Engineer: The target is a putative PIN-family toxin component of a toxin-antitoxin system from Kosmotogaceae.

Target sequence: MRIVLDTNVLVSALINPYGKPAAVLNAILSRFVVPCYDARIIDEYERVLRRPRFQFSNDDIRSLLDFFLREGSFGSPEPVSIKLPDLSDLPFVEVARASGAPIVTGNAKHFPENLARVMSPAMLVDVIHKRY

Starting nanobody, numbered sequentially along the chain: QVQLQESGGGLVQAGGSLRLSCAASGRIENVLAMGWFRQAPGKEREFVAAILLFDGRTYDADSVKGRFAISRDNAKNTVYLQMNSLKPEDTAVYYCAARVNMRDYRDPSNYDYWGQGTQVTVSS

Here is the predicted structure of the unmutated complex.
Amino acid sequence: MRIVLDTNVLVSALINPYGKPAAVLNAILSRFVVPCYDARIIDEYERVLRRPRFQFSNDDIRSLLDFFLREGSFGSPEPVSIKLPDLSDLPFVEVARASGAPIVTGNAKHFPENLARVMSPAMLVDVIHKRY
Amino acid sequence: QVQLQESGGGLVQAGGSLRLSCAASGRIENVLAMGWFRQAPGKEREFVAAILLFDGRTYDADSVKGRFAISRDNAKNTVYLQMNSLKPEDTAVYYCAARVNMRDYRDPSNYDYWGQGTQVTVSS
Repeated sequence: MRIVLDTNVLVSALINPYGKPAAVLNAILSRFVVPCYDARIIDEYERVLRRPRFQFSNDDIRSLLDFFLREGSFGSPEPVSIKLPDLSDLPFVEVARASGAPIVTGNAKHFPENLARVMSPAMLVDVIHKRY
Repeated sequence: QVQLQESGGGLVQAGGSLRLSCAASGRIENVLAMGWFRQAPGKEREFVAAILLFDGRTYDADSVKGRFAISRDNAKNTVYLQMNSLKPEDTAVYYCAARVNMRDYRDPSNYDYWGQGTQVTVSS
């Protein structure tokens, strides 16, 4: 199963290892779920995860991003000329449209559903549990 | 919810080798990394080695680099510490630890689960 993972879900997973975001990340790290990305998405993950307030290990961040690059799926996005509530969300929409994968986010308001399918972390966890 | 059980400690002469084992059980799916710490009498608990479970990347303390190697066996949920060229200053209680976060792997306060420890004594 392929997804486009919102940065905030990735951050939430690393802050709270027992929540639904963490269950999504665990499914990725177990290779049950394949993250779709492009260079802009990976750059955003790195920039956000390296923020000093999180106190994440730089070595571990590098290892996690190397895992995404190695085990994930590179998307070749087609540009979308549509106004979004947050321009930083454009890469996620463009990769989701190119890949056909849903965006997994806790903030569905940022992603118009006419542009790409959107799922919450809880919805994805339910889908994973029904398959296994 | 994670239980860790060390084994393999003992008495060994300087220059010798030991292999420590740490079996993990319980809700291990949330564990991102496992590591080894050691504590000599009168000293603070110090980082020895760590391994990331999702990709097998390892980290070693400078004091043991080239002599100790951390590894794992995915089939048995077991992490090992191979200790070679042992010195009297390696004498300590060795603790297995697990963390569920990506904070500094050298800091014992970032590890959520601990074993009881196993004594390693290196005689001169």

Analyst: All structures and binding effects here are computed, not measured, and may be mistaken.

Engineer: What is the expected binding outcome of R99T in the binder's CDR3?

Analyst: Probably greatly diminished binding, so the starting design remains the template. Arg99 forms a salt bridge with the target's Asp60, which short, neutral threonine cannot replace. The variant has no reliable pose.

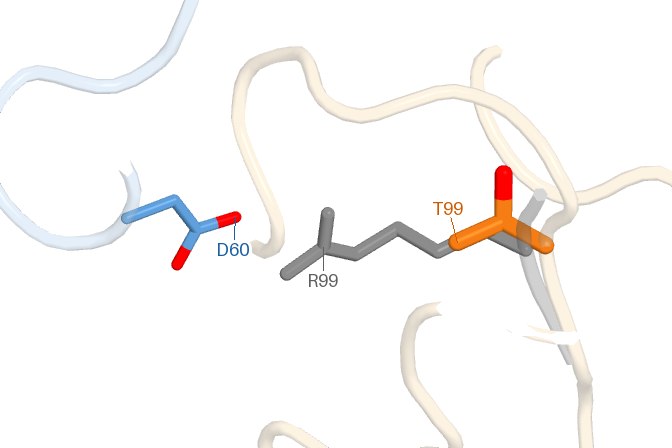
R99T laid onto the template's pose near Asp60, with the old side chain gray, the new one orange and target residues blue. Only one of the repeated predictions is pictured each time, with dashes for its possible hydrogen bonds; only those that persist from model to model count as bonds in the text.

Engineer: Does D55E in CDR2 make this a better binder?

Analyst: No, it's predicted to be about the same, and the template stays. Asp55 only grazes the target's Ser63 and Arg70. The longer glutamate forms a salt bridge with Arg70, but the binder's Tyr59 loses its hydrogen bond to Ser63, perhaps offsetting the gain.

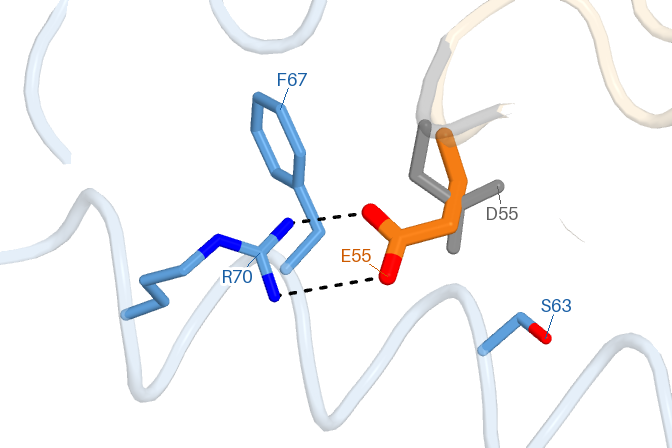
D55E beside the target's Ser63, Phe67 and Arg70.

Engineer: Can the Y59R/M102H variant out-bind the template?

Analyst: No, it falls far short in the prediction. In CDR2, Tyr59 rests on the target's Asp59 and hydrogen-bonds to that residue's backbone, Asp60 and Ser63. In CDR3, Met102 nestles among the target's Leu14, Phe56, Asp60, Ile61 and Leu64. Polar histidine may suit that largely oily pocket poorly, but no dependable pose emerges, and either substitution could be responsible.

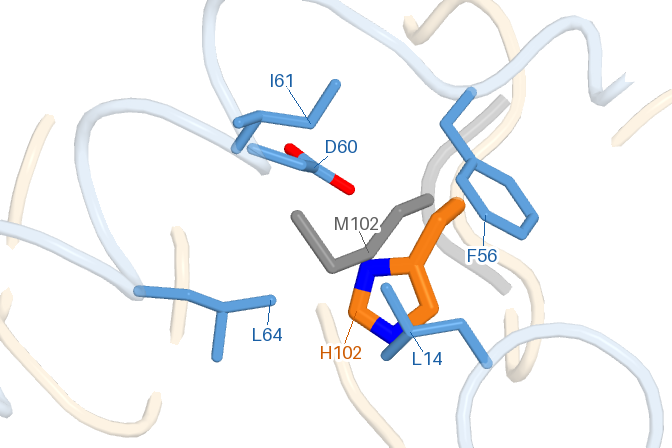
M102H with the target's Leu14, Phe56, Asp60, Ile61 and Leu64.

Engineer: Would N101L in CDR3 be a stronger or a weaker candidate?

Analyst: Much weaker, the model suggests. Asn101 merely brushes the target's Leu14, so contacts don't explain why the variant lacks a convincing pose. Asparagine might help shape the loop.

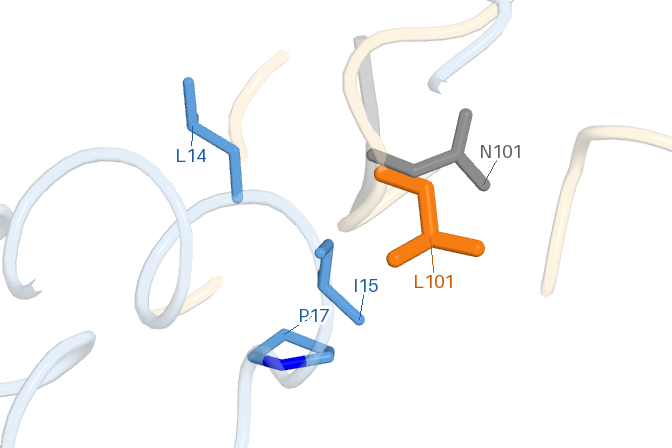
N101L near the target's Leu14, Ile15 and Pro17.

Engineer: Say whether F54Y/R99P raises binding.

Analyst: It doesn't; predicted binding drops sharply, with no settled pose. The binder's Phe54, in CDR2, lies against the target's Leu29, Ser63, Leu64 and Phe67, a mostly nonpolar patch where a hydroxyl may be unwelcome. Proline removes the Asp60 salt bridge and constrains the backbone. Losing Arg99 could suffice, so tyrosine's effect is unknown.

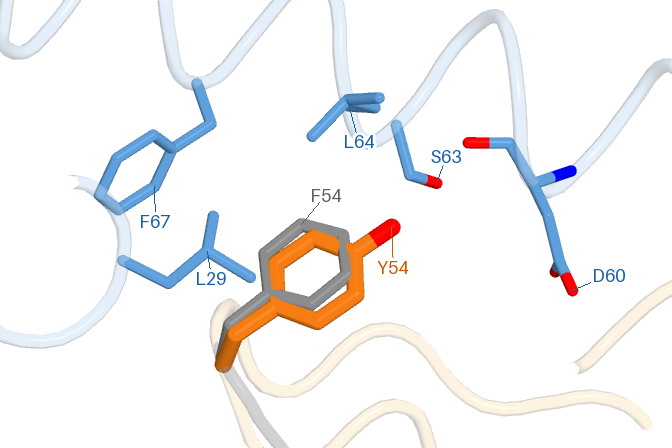
F54Y laid onto the template's pose, with the target's Leu29, Asp60, Ser63, Leu64 and Phe67.

Engineer: What should we expect from V100E/Y105Q, both in CDR3?

Analyst: Probably much poorer binding. Val100 leans on the target's Pro17, while Tyr105 lies against and hydrogen-bonds to the target's Asp59. Glutamate brings charge to a nonpolar contact and glutamine removes the ring. The pose becomes uncertain, and their effects can't be separated.

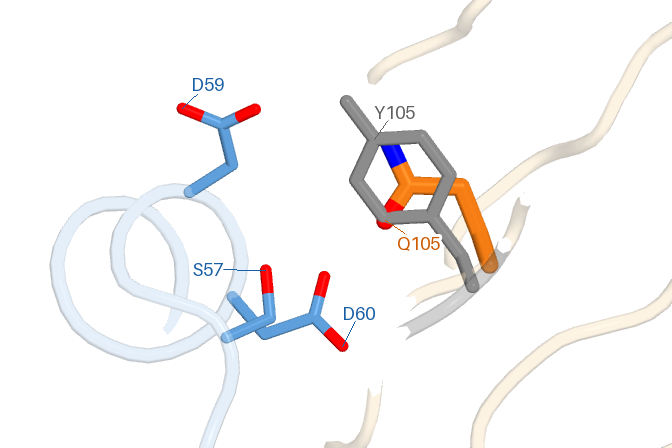
Y105Q near the target's Ser57, Asp59 and Asp60.

Engineer: Does Y59R/R99S make a better binder?

Analyst: No, a far worse one by prediction, without a trustworthy pose. Serine gives up the salt bridge to the target's Asp60, and arginine replaces Tyr59's ring and hydroxyl. A positive charge there evidently doesn't rescue the design, though Y59R is not isolated.

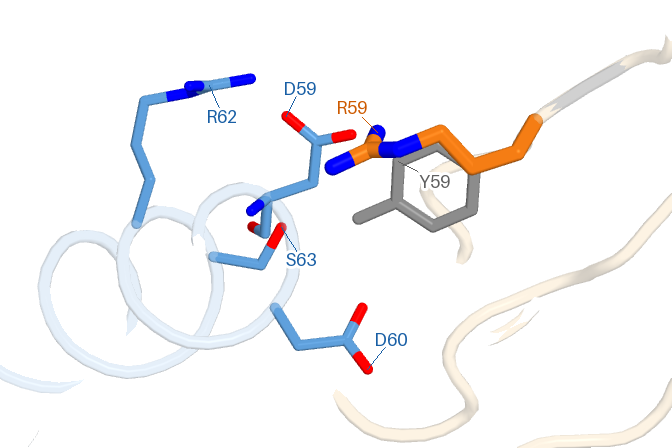
Y59R laid onto the template's pose, with the target's Asp59, Asp60, Arg62 and Ser63.

Engineer: Can M102R/Y105A out-bind the template?

Analyst: No, it's computed to fall far behind, and no binding position is clear. Arginine puts a charge in place of Met102's hydrophobic side chain, and alanine cannot reproduce Tyr105's contacts with the target's Asp59. Either could be costly.

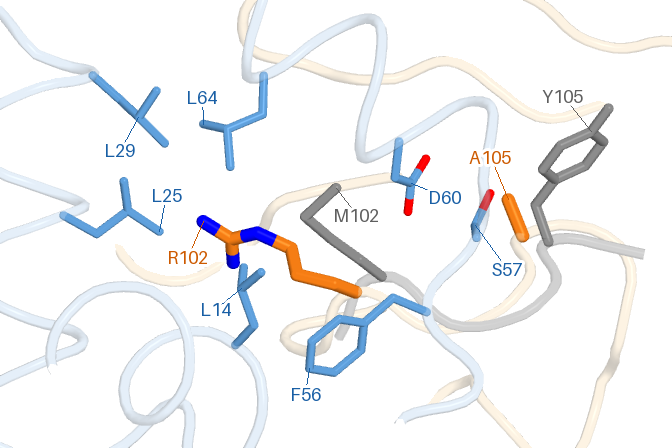
M102R/Y105A with the target's Leu14, Leu25, Leu29, Phe56, Ser57, Asp60 and Leu64.

Engineer: Would M102V/Y105N be stronger or weaker?

Analyst: Far weaker, the prediction suggests. Val102 keeps the backbone hydrogen bond to the target's Ser57 and touches Leu14, Phe56 and Asp60, but misses Ile61 and Leu64. Asn105 leaves Asp59 and only skims Asp60. The binder's Asn30 also stops packing against the target's Tyr18, and Tyr59 loses its bond to Asp60. The loosening can't be assigned to one substitution.

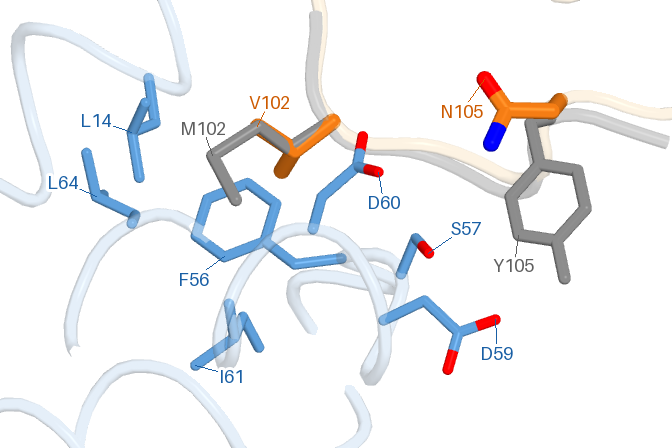
M102V/Y105N with the target's Leu14, Phe56, Ser57, Asp59, Asp60, Ile61 and Leu64.

Engineer: Say whether L52H/R99E raises binding.

Analyst: It doesn't; modelled binding falls steeply, leaving no credible pose. Leu52 in CDR2 sits against the target's Asp60, the partner of Arg99. Glutamate probably turns that attraction into repulsion, which obscures whatever histidine does.

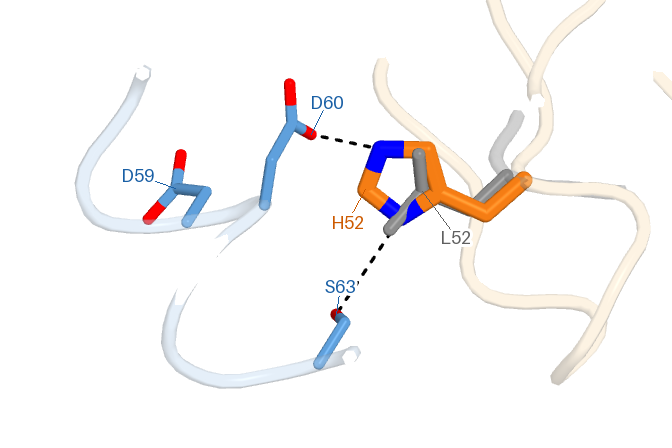
L52H beside the target's Asp59, Asp60 and Ser63.

Engineer: What is the expected outcome of R99K?

Analyst: Probably much weaker binding, so the template is still the starting design. Lysine keeps the salt bridge to Asp60, but CDR2 contacts shift. The binder's Leu52 gains packing against the target's Asp59 and Ser63, and Asp55 bonds to Ser63. Meanwhile the binder's Phe54 leaves Phe67, and its Arg57 and Tyr59 lose hydrogen bonds to Ser63 and Asp60, respectively. I infer that arginine's reach and flat guanidinium group matter, beyond charge.

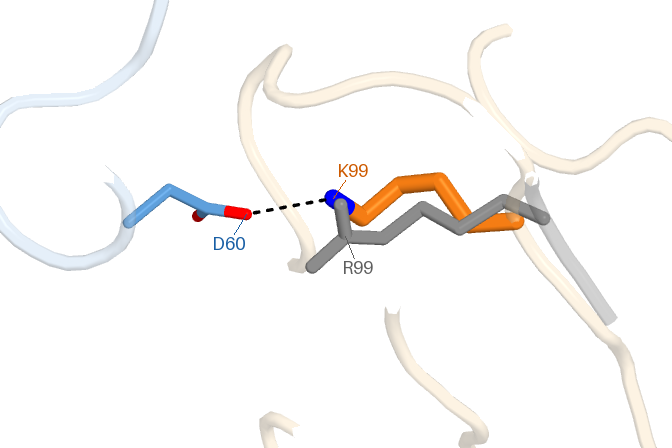
R99K beside the target's Asp60.

Engineer: Does Y105R/Y113N, in CDR3, make a better binder?

Analyst: Yes, it's predicted to, and it becomes the template. Arg105 replaces tyrosine's contacts with a salt bridge to the target's Asp59. Asn113 gives up the hydrogen bond to the target's Tyr18 and finds no lasting partner. The binder's Glu29 gains a backbone hydrogen bond to the target's Asn26, while Tyr59 loses its bond to Asp60. Charge pairing plausibly helps, but neither substitution is isolated.

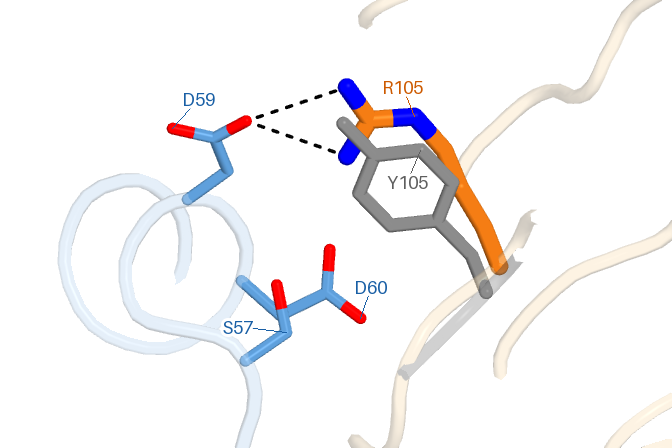
Y105R near the target's Ser57, Asp59 and Asp60.

Engineer: Can N30V/Y59S out-bind this template?

Analyst: No, it's expected to fall short, and the template stays. In CDR1, Val30 still touches the target's Tyr18 but cannot keep asparagine's hydrogen bond to Asn26. Little Ser59 loses tyrosine's hold on the target's Asp59 and Ser63. The binder's Arg105 moves from Asp59 to Asp60, and Met102 slips off Ile61. Both substitutions shed contacts, so either may contribute.

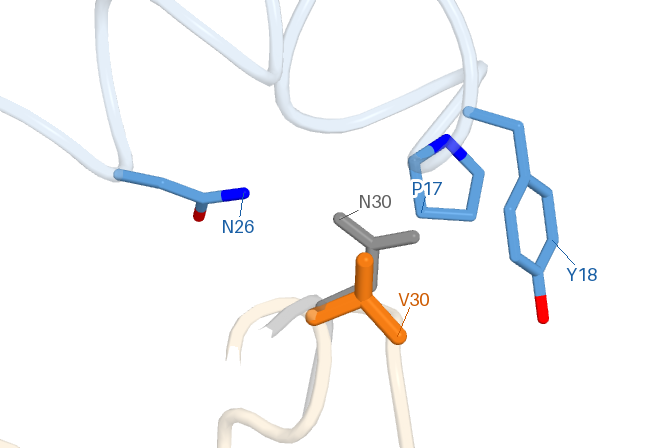
N30V with the target's Pro17, Tyr18 and Asn26.

Engineer: Would M102E be a stronger or a weaker candidate?

Analyst: Far weaker, going by the model. The binder adopts a different pose, with Glu102 forming a salt bridge to the target's Arg131 instead of filling methionine's pocket. Burying a negative charge among hydrophobic residues and beside Asp60 is presumably too costly.

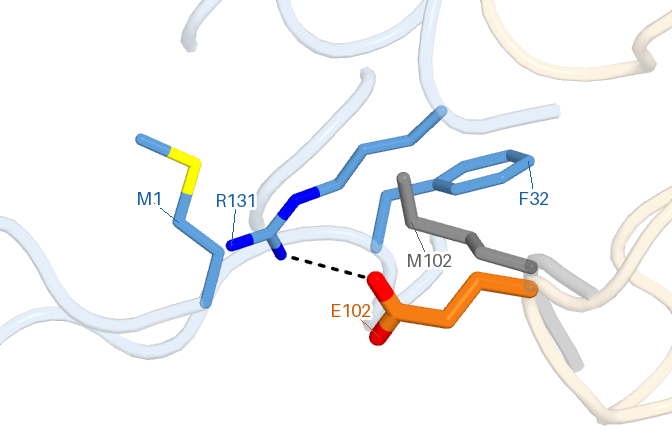
M102E with the old binder laid onto the new pose, near the target's Met1, Phe32 and Arg131.

Engineer: Say whether R103L in CDR3 raises binding.

Analyst: It does in the prediction, and this variant becomes the template. Arg103 only glances off the target's Phe54, Gln55, Ser57 and Asp60, whereas leucine settles against Gln55. Compact nonpolar packing seems to serve better than a loosely engaged charge, although the binder's Glu29 loses its bond to Asn26.

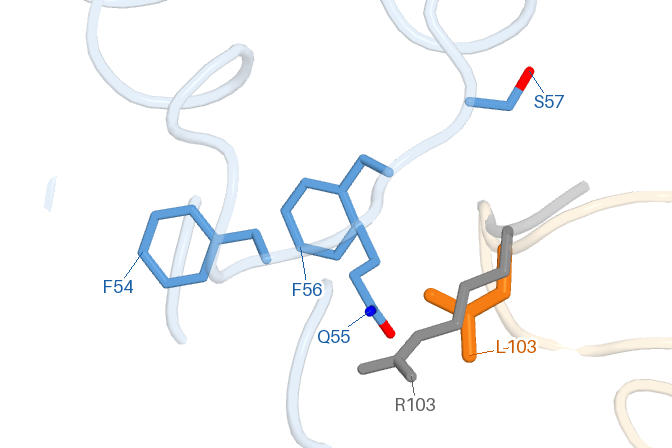
R103L beside the target's Phe54, Gln55, Phe56 and Ser57.

Engineer: What is the expected outcome of L32R/M102L?

Analyst: Probably improved binding, and both are kept. In CDR1, Leu32 hardly reaches the target's Leu29; arginine lies against it and hydrogen-bonds to Asn26. Leu102 retains the target's Leu14 and Asp60 and the backbone bond to Ser57, but loses Phe56, Ile61 and Leu64. The binder's Arg105 adds a salt bridge to Asp60. Leucine may help or merely be tolerated, since the substitutions come together.

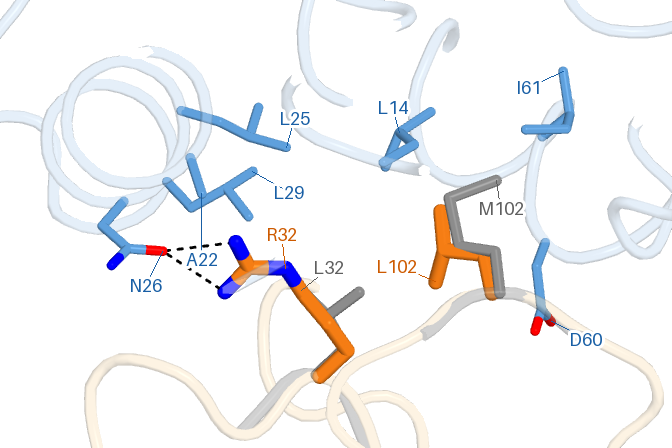
L32R/M102L with the target's Leu14, Ala22, Leu25, Asn26, Leu29, Asp60 and Ile61.

Engineer: Which design is best overall?

Analyst: The one carrying L32R/M102L/R103L/Y105R/Y113N, predicted to bind far better than the start, with a confidently modelled interface.

Its sequence: QVQLQESGGGLVQAGGSLRLSCAASGRIENVRAMGWFRQAPGKEREFVAAILLFDGRTYDADSVKGRFAISRDNAKNTVYLQMNSLKPEDTAVYYCAARVNLLDRRDPSNYDNWGQGTQVTVSS

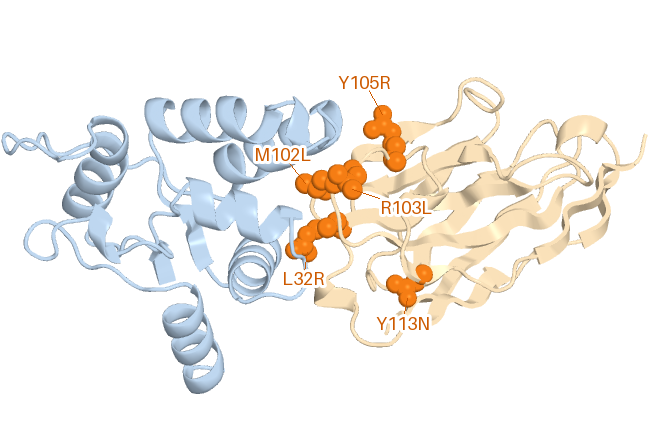
The whole final complex, with the target pale blue, the binder pale orange and side chains differing from the start as orange spheres.

Engineer: What does this target want from a binder?

Analyst: The predictions favor arginines facing its acidic helix: the binder's Arg99 at Asp60, Arg105 at Asp59 and Asp60, and Arg57 at Asp66. Beside them, the binder's Leu52 rests on Asp60, and Tyr59 spans Asp59 and Ser63.

They also favor nonpolar packing: the binder's Phe54 against Leu29, Leu64 and Phe67, Val100 on Pro17, leucine or methionine at 102 by Leu14, and Leu103 on Gln55 and Phe56. In CDR1, Asn30 and Arg32 supply hydrogen bonds to the target's Asn26. Several of these preferences rest on paired substitutions or contacts alone.

The predictions argue against replacing Arg99, even with lysine, putting charge at 102, or swapping Asn101 for leucine despite its scant contact.